# A minibinder against a PIN domain protein

The target is a putative nucleic acid-binding protein from Nitrosomonadales that contains a PIN domain.

Target sequence: MPAKAFIDTNIVIYSLGPNSAKATLAAPLFADHPTISTQVLSETANVARKKLAMPLSEIGKLLAMLEATCRVEIVTPATMHRALDISGRHGFSWFDSLIVASALEAGCDALYTEDLQHGQVLEGKLTVTNPFSV

Starting binder sequence: MKFKKMLKLGEEIDEAIKKGKSKDPKEKVLKEALKIVKKYLKNPDKVSEREKNFLEFLKFILEIRLKRLKKQ

Computed backbone of the complex, before any changes:
Amino acid sequence: MPAKAFIDTNIVIYSLGPNSAKATLAAPLFADHPTISTQVLSETANVARKKLAMPLSEIGKLLAMLEATCRVEIVTPATMHRALDISGRHGFSWFDSLIVASALEAGCDALYTEDLQHGQVLEGKLTVTNPFSV
Amino acid sequence: MKFKKMLKLGEEIDEAIKKGKSKDPKEKVLKEALKIVKKYLKNPDKVSEREKNFLEFLKFILEIRLKRLKKQ
């Protein structure tokens, strides 16, 4: 396991199911106090409501559990300016650029996500890891 | 959770699946995983606060998965 890992929103959502194989691969990533951001919390709440039809009370519990088991990085204006640089360099979407910026600000050396290219090393420090890649 | 403990938890879950229960309904596999997690939570002297937080998170997500299986 990398020393410091950032978890993207899609990994959180997969840990909830219904895809059993992906949930089994995603859930252990939370064992060693990984990093997420306020963006990940916000996106998780939105997807849980819209796609999983979770009641608001369950969403509140989910967010509290994430906050208890993870380090939570705050997305700030500085994060947004770094994301602009990332977007310009790599052509990532805005929201992906924010995730990468947050992971770099937190000093992470791994970013767990399904969306970016598995194995890509960003800014000489951050390795993108798709835990579902075979 | 220390690396050794994570490996042991994963081995227990994998063993439950391997005993031919890989063909069992998803519900039974989730119940076995939940049973293992609850076993670890009942031994507070053997887990750190971070391990407890992870186990509580894992318990929560397994309960959600089980609940949604029953709704299908």

Every structure and binding outcome described here is predicted by computation rather than measured.

## Step 1. Asp14→Leu and Arg65→Tyr

Predicted binding with Asp14→Leu and Arg65→Tyr worsens sharply relative to the parent, the best design so far. In the parent, Asp14 of helix 1 makes no lasting target contact, while Arg65 of helix 3 rests against target Leu16 and Ala23 and hydrogen-bonds to Ser20. The variant has no reliable binding position. Tyrosine may be unable to reproduce arginine's flexible reach, although the two mutations cannot be judged separately. The starting design remains the parent.

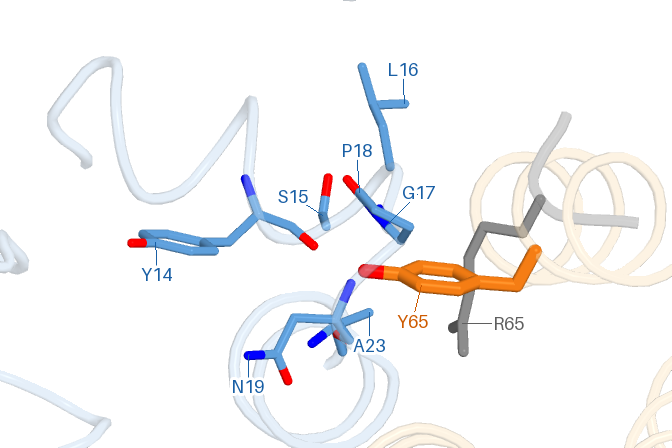
Arg65→Tyr, overlaid on the parent's pose, with the old side chain gray, the new one orange and target residues, including Leu16 and Ala23, blue. These views use one predicted model apiece and draw its polar contacts as dashes; only those that persist from model to model count as bonds in the text.

## Step 2. Lys26→Thr, Phe57→Val and Arg65→Tyr

The variant with Lys26→Thr, Phe57→Val and Arg65→Tyr is predicted to bind far less strongly. Binder Lys26, in helix 2, only grazes target Pro18 and Ser20, but Phe57, in helix 3, nestles among target Phe30, Met65, Leu66 and Thr69. Valine would probably underfill this largely nonpolar patch, adding to any cost of losing Arg65. No dependable complex emerges, and the parent stays.

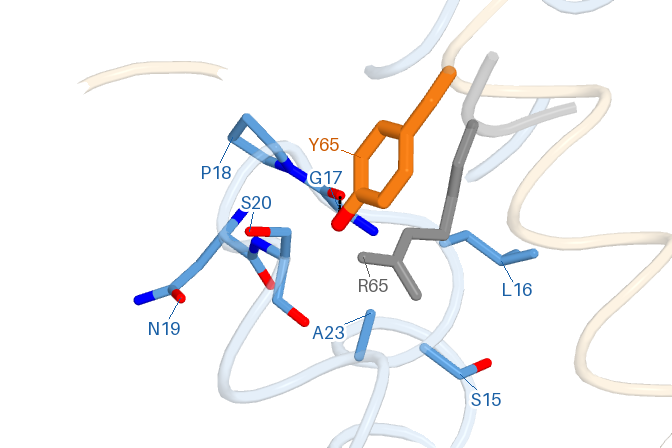
Arg65→Tyr beside target Leu16, Ser20 and Ala23.

## Step 3. Phe54→Trp, Leu58→Ser and Gln72→Leu

With Phe54→Trp, Leu58→Ser and Gln72→Leu, the modelled grip on the target loosens greatly. In the parent's helix 3, Phe54 lies against target Phe30 and Ala31, and Leu58 brushes target Ala27. The binder's terminal Gln72 just reaches target Pro18. Tryptophan may be too bulky, and serine may weaken the helix, but the variant's placement is too uncertain to tell. None of these mutations is kept.

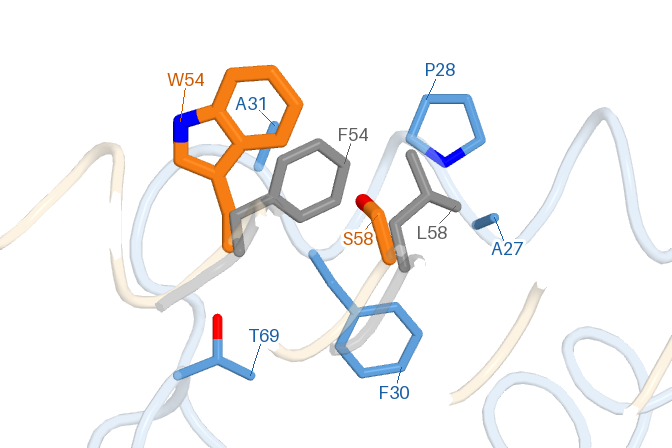
Phe54→Trp and Leu58→Ser, overlaid on the parent's pose, near target Ala27, Phe30 and Ala31.

## Step 4. Phe54→Tyr and Arg65→Tyr

The computed affinity conferred by Phe54→Tyr and Arg65→Tyr trails far behind that of the parent. These mutations alter separate footholds of helix 3, one at target Phe30 and Ala31 and the other around target Leu16, and no clear binding mode survives. At binder position 54, the added hydroxyl could be costly to bury without a hydrogen-bond partner. The parent is retained.

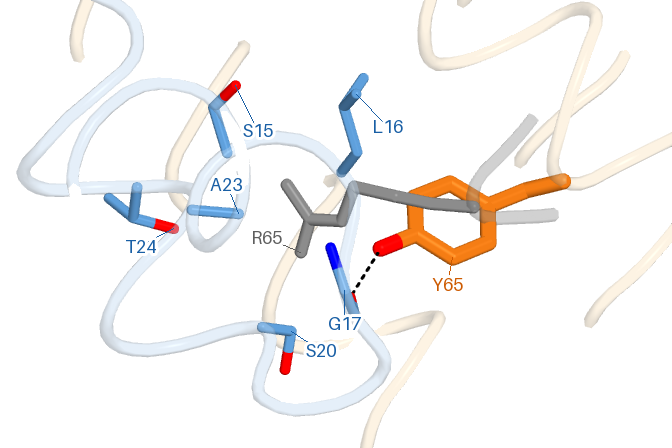
Arg65→Tyr with target Leu16, Ser20, Ala23 and Thr24.

## Step 5. Lys18→Asn and Phe54→Tyr

With Lys18→Asn and Phe54→Tyr, the predicted grip is looser than before. The binder shifts, and Tyr54 meets target Ala27 and Pro28 instead of Phe30 and Ala31. In helix 1, where Lys18 had no stable partner, Asn18 touches target Ser20 and Ala21 and hydrogen-bonds to the Ser20 backbone.

Binder Phe3 and Leu7 gain contacts with target Ala31 and Pro28, respectively. However, binder Arg50 leaves target His33 for Ala31, and binder Asn53 loses its packing and hydrogen bond with target Ala68. The new contacts apparently do not repay the displacement of helix 3, and the parent stays.

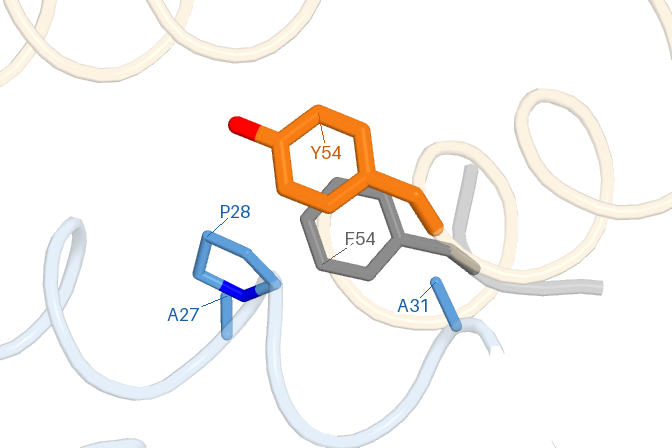
Phe54→Tyr near target Ala27, Pro28 and Ala31, with the parent overlaid on the new pose.

## Step 6. Glu56→Met, Phe57→Ile and Phe60→Trp

Computed binding with Glu56→Met, Phe57→Ile and Phe60→Trp worsens greatly. In the parent's helix 3, Glu56 only skims target Met65, whereas Phe57 and Phe60 both press against it, with Phe60 also covering target Lys61 and Leu62. Replacing one ring with a branched side chain and enlarging the other plausibly spoils the fit, even though both remain hydrophobic. The variant cannot be placed reliably and is dropped.

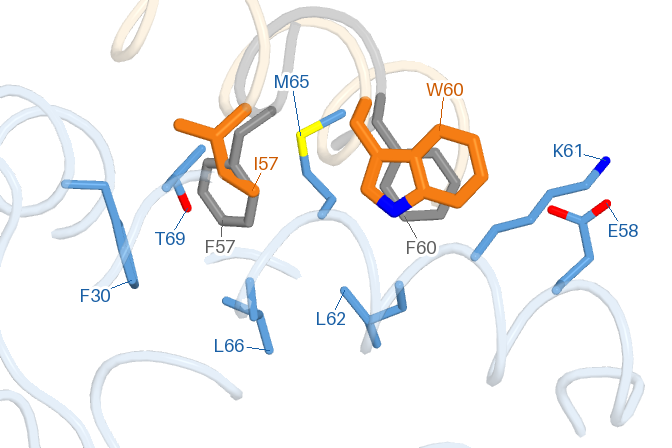
Phe57→Ile and Phe60→Trp among target Phe30, Lys61, Leu62, Met65 and Leu66.

## Step 7. Asn53→Asp and Glu56→Leu

The variant with Asn53→Asp and Glu56→Leu is expected to bind less strongly. Binder Asn53, in helix 3, sits against target Ala68 and Thr69 and hydrogen-bonds to the Ala68 backbone. Asp53 keeps only glancing contact, probably because a carboxylate, unlike an amide, cannot donate a hydrogen bond to a backbone carbonyl. Binder Leu56 offers no visible compensation, touching target Met65 as lightly as glutamate does. The parent is unchanged.

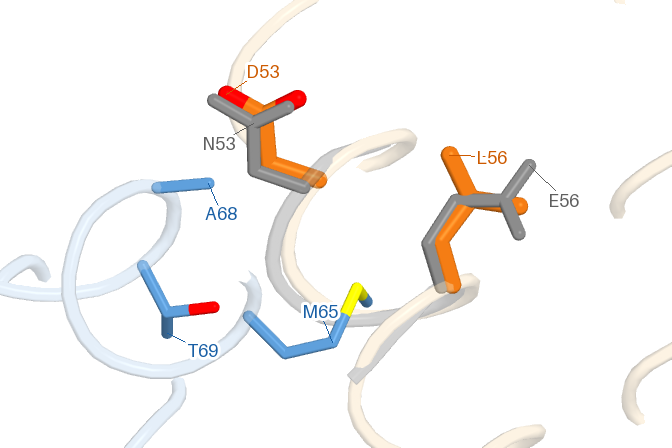
Asn53→Asp and Glu56→Leu facing target Met65, Ala68 and Thr69.

## Step 8. Leu7→Lys and Phe54→Tyr

With Leu7→Lys and Phe54→Tyr, the predicted grip loosens drastically. Leu7, in helix 1, has no persistent target contact in the parent, whereas Phe54 engages target Phe30 and Ala31. Suspicion therefore falls on the tyrosine hydroxyl, although the mutation is not tested alone and the variant gives no trustworthy complex to inspect. The parent is kept.

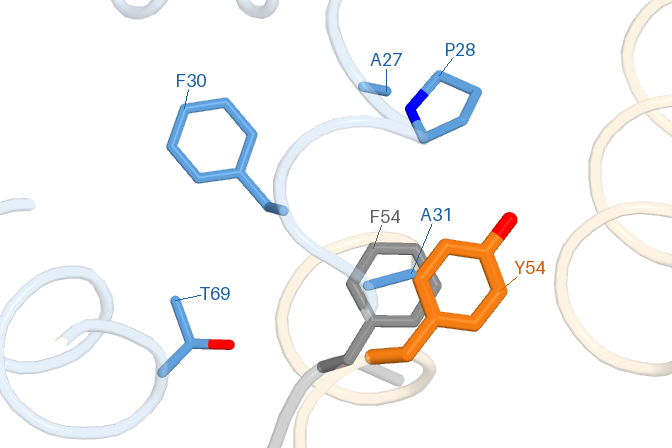
Phe54→Tyr, overlaid on the parent's pose, beside target Phe30 and Ala31.

## Step 9. Phe60→Tyr and Lys67→Pro

The affinity modelled for Phe60→Tyr with Lys67→Pro falls far short of the parent's. Binder Lys67 forms a salt bridge with target Glu58. Proline removes that charge and, lacking a backbone amide hydrogen, probably distorts the end of helix 3. Tyr60 adds polarity to a ring that lay against target Lys61, Leu62 and Met65. Either could explain the lack of a well-defined complex, and neither is carried forward.

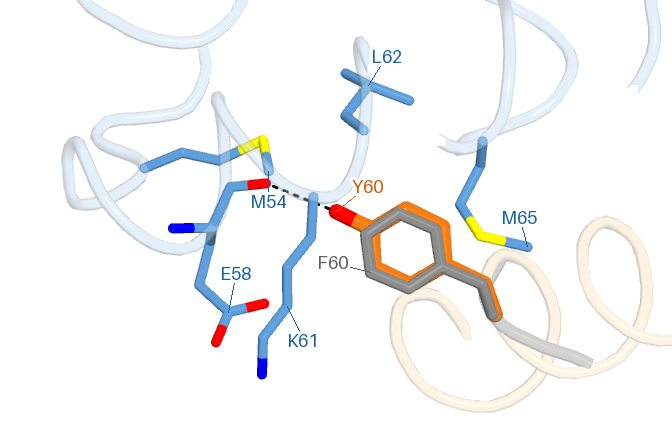
Phe60→Tyr near target Met54, Lys61, Leu62 and Met65.

## Step 10. Leu7→Lys, Lys18→Asn and Gly20→Ala

With Leu7→Lys, Lys18→Asn and Gly20→Ala, the predicted grip is tighter than before. Binder positions 7 and 18, in helix 1, and 20, in the following loop, make no lasting target contact before or after, so their contacts do not explain the gain. An effect on the binder's own fold is possible, since alanine is less flexible than glycine. This variant becomes the parent. Its tolerance of Asn18 and Lys7 further implicates Tyr54 in steps 5 and 8.

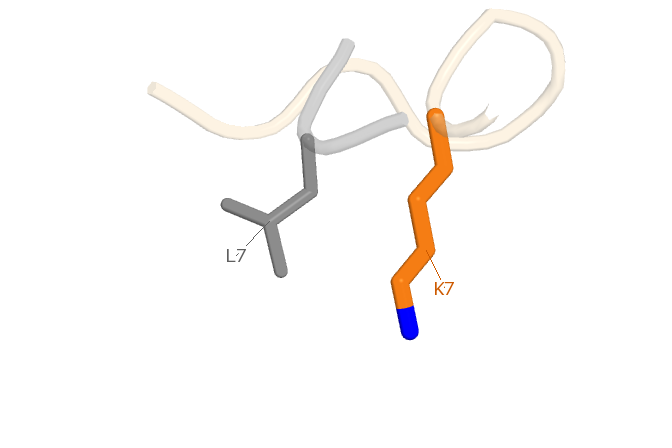
Leu7→Lys, with no target residue near enough to be shown.

## Step 11. Arg65→Asp, Lys67→Glu and Arg68→Lys

Modelled binding with Arg65→Asp, Lys67→Glu and Arg68→Lys worsens severely. In the parent, these helix 3 residues respectively lean on target Leu16 and Ala23, pair with target Glu58, and contact target Leu52 while hydrogen-bonding to its backbone. Glu67 would likely repel the former salt-bridge partner, and the shorter Asp65 and Lys68 may not reach the arginines' partners. The variant finds no settled position, and the parent stands.

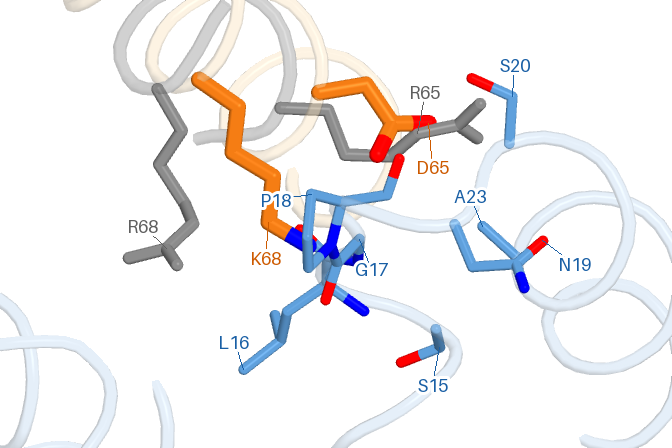
Arg65→Asp and Arg68→Lys, overlaid on the parent's pose, with target Leu16, Ser20 and Ala23.

## Step 12. Phe54→Ile, Phe57→Tyr and Arg65→Lys

The variant with Phe54→Ile, Phe57→Tyr and Arg65→Lys is predicted to bind much less strongly. Each mutation preserves a broad property: hydrophobicity, aromaticity or positive charge. Yet together they reshape both binder rings that meet target Phe30 and a side chain lying along target Leu16, leaving no credible complex. This suggests that the site depends on shape as well as chemical class. The parent is retained.

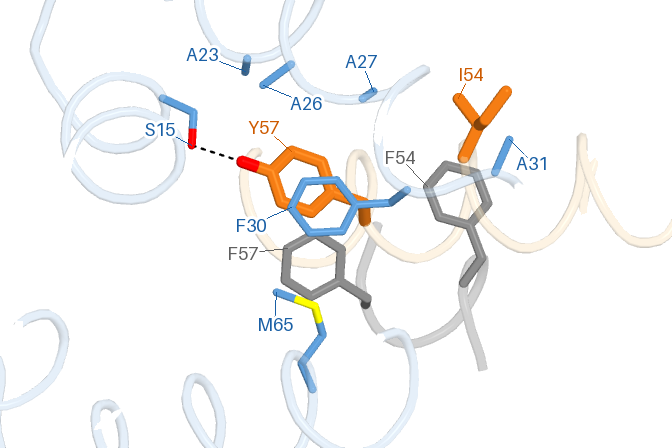
Phe57→Tyr and Phe54→Ile around target Ala27, Phe30, Ala31 and Met65.

## Step 13. Arg50→Ala, Glu56→Tyr and Ile64→Met

With Arg50→Ala, Glu56→Tyr and Ile64→Met, the computed grip loosens sharply. Binder Arg50 lies against target His33 but also near the like charge of target Arg71, so alanine would remove a contact along with any repulsion. Farther along helix 3, Glu56 grazes target Met65, and Ile64 grazes target Leu16, Met54 and Glu58. With the variant's position unresolved, these contacts single out no cause. The parent stays.

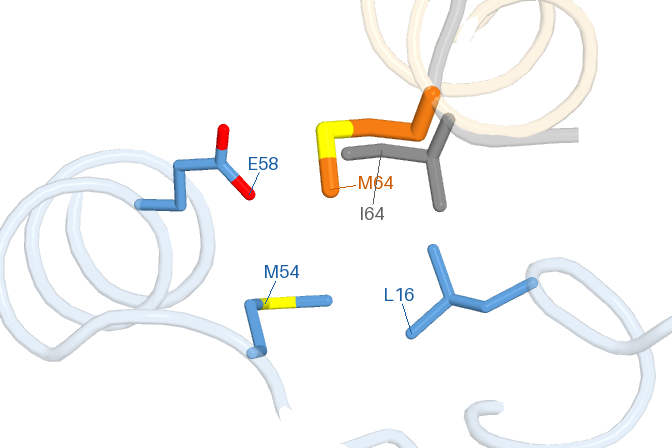
Ile64→Met opposite target Leu16, Met54 and Glu58.

## Step 14. Phe3→Met and Arg50→Lys

The predicted affinity conferred by Phe3→Met and Arg50→Lys trails that of the parent. Phe3, in this parent's N-terminal loop, covers target Pro28 and Ala31, whereas Met3 makes no sustained contact. Binder Lys50 preserves both the positive charge and the contact with target His33. Loss of the ring is thus the likelier cause, though it is not isolated. Neither mutation is kept.

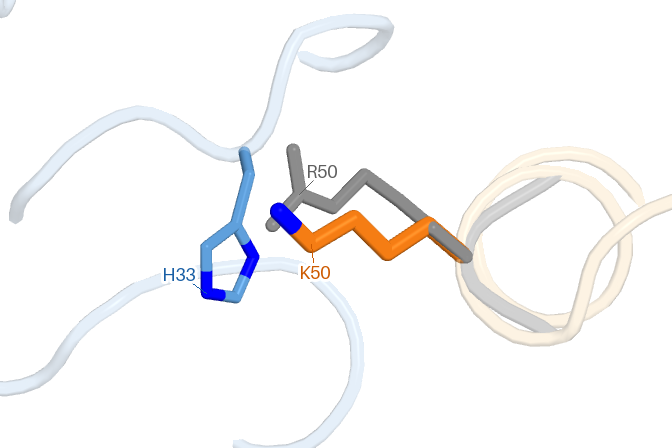
Arg50→Lys next to target His33.

## Step 15. Met1→Ser, Asn53→Ile and Phe54→Glu

With Met1→Ser, Asn53→Ile and Phe54→Glu, the modelled grip is far looser than before. The binder's terminal Met1 only brushes target Pro28, so the helix 3 mutations probably matter more. Isoleucine's side chain cannot hydrogen-bond to the backbone of target Ala68, and glutamate would put a charge against nonpolar target Phe30 and Ala31. No convincing complex forms, and the parent remains.

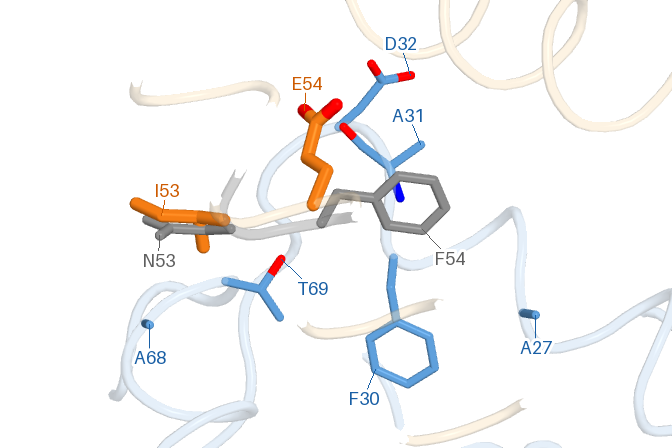
Phe54→Glu and Asn53→Ile, overlaid on the parent's pose, near target Phe30, Ala31, Ala68 and Thr69.

## Step 16. Phe60→His, Arg65→Tyr and Arg68→Trp

Predicted binding with Phe60→His, Arg65→Tyr and Arg68→Trp worsens greatly. Histidine offers target Leu62 and Met65 a smaller, more polar ring, while rigid aromatics replace the flexible arginines beside target Leu16 and Leu52. Any of these helix 3 changes could contribute. Like each earlier variant containing Tyr65, this one lacks a reliable binding position and is set aside.

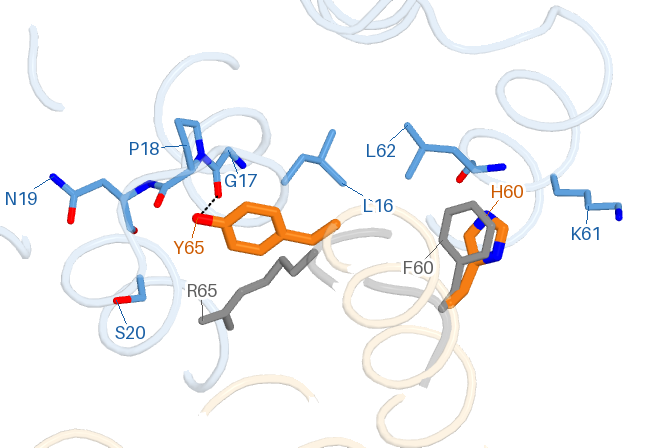
Arg65→Tyr and Phe60→His with target Leu16, Ser20, Lys61 and Leu62.

## Step 17. Asp14→Leu and Ile64→Tyr

The variant with Asp14→Leu and Ile64→Tyr is predicted to bind far more strongly. In helix 1, where Asp14 had no stable partner, Leu14 settles against target Thr24 and Pro28, and its backbone hydrogen-bonds to Thr24. In helix 3, Tyr64 rests against target Leu16 and Met54, which isoleucine only skimmed. Binder Lys7 also gains contact with target Pro28, Ala31 and Asp32, while binder Arg65 gives up target Ala23.

Leucine plausibly draws helix 1 onto the target while tyrosine fills space beside helix 3, but their shares cannot be separated. Since Leu14 also appears in step 1, the loss there more likely reflects Tyr65. Both mutations are carried forward.

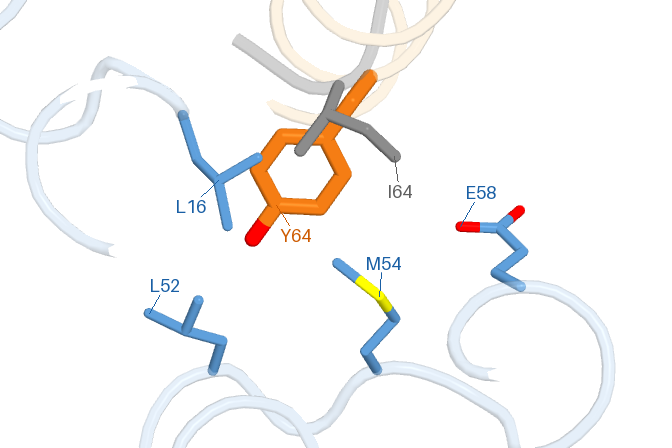
Ile64→Tyr among target Leu16, Leu52, Met54 and Glu58.

## The final design and what the target favors

The best design combines Leu7→Lys, Asp14→Leu, Lys18→Asn, Gly20→Ala and Ile64→Tyr. It is predicted to bind far better than the starting design, through a confidently modelled interface.

Final binder sequence: MKFKKMKKLGEEILEAINKAKSKDPKEKVLKEALKIVKKYLKNPDKVSEREKNFLEFLKFILEYRLKRLKKQ

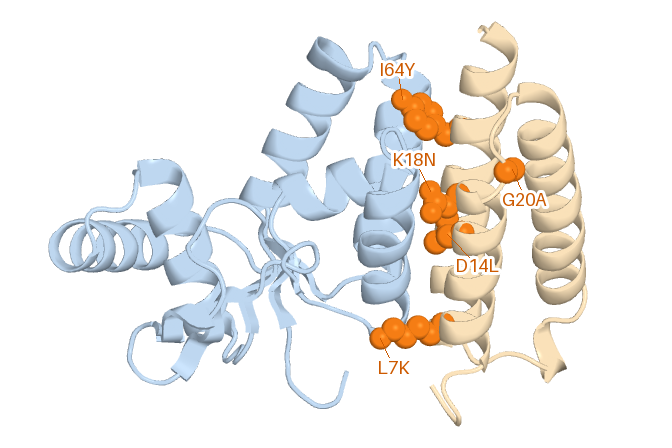
The whole final complex, with the target pale blue, the binder pale orange and side chains that differ from the start as orange spheres.

The predictions favor a closely fitted hydrophobic face on binder helix 3. Phenylalanines at positions 54, 57 and 60 cover the surface around target Phe30, Leu62, Met65 and Leu66. Binder Ile61 and Tyr64 extend this face to target Leu16, with the tyrosine also reaching target Met54.

Around that core, they favor polar side chains matched to particular partners: an amide at binder position 53 for the backbone of target Ala68, arginine at 65 for target Leu16 and Ser20, and a positive charge at 67 for target Glu58. A long side chain at binder position 50 reaches target His33. Helix 1 supplies a second surface, with nonpolar Leu14 against target Thr24 and Pro28, Lys7 in a salt bridge with target Asp32, and Asn18 hydrogen-bonded to the backbone of target Ala21.

Because every variant combines mutations, preferences at single positions remain inferences. Within that limit, the predictions disfavor resizing the core phenylalanines or adding polarity to them, removing the hydrogen-bond donor at 53, replacing Arg65, and placing proline or a negative charge at 67. They favor preserving these anchors while adding packing where the binder is only loosely engaged.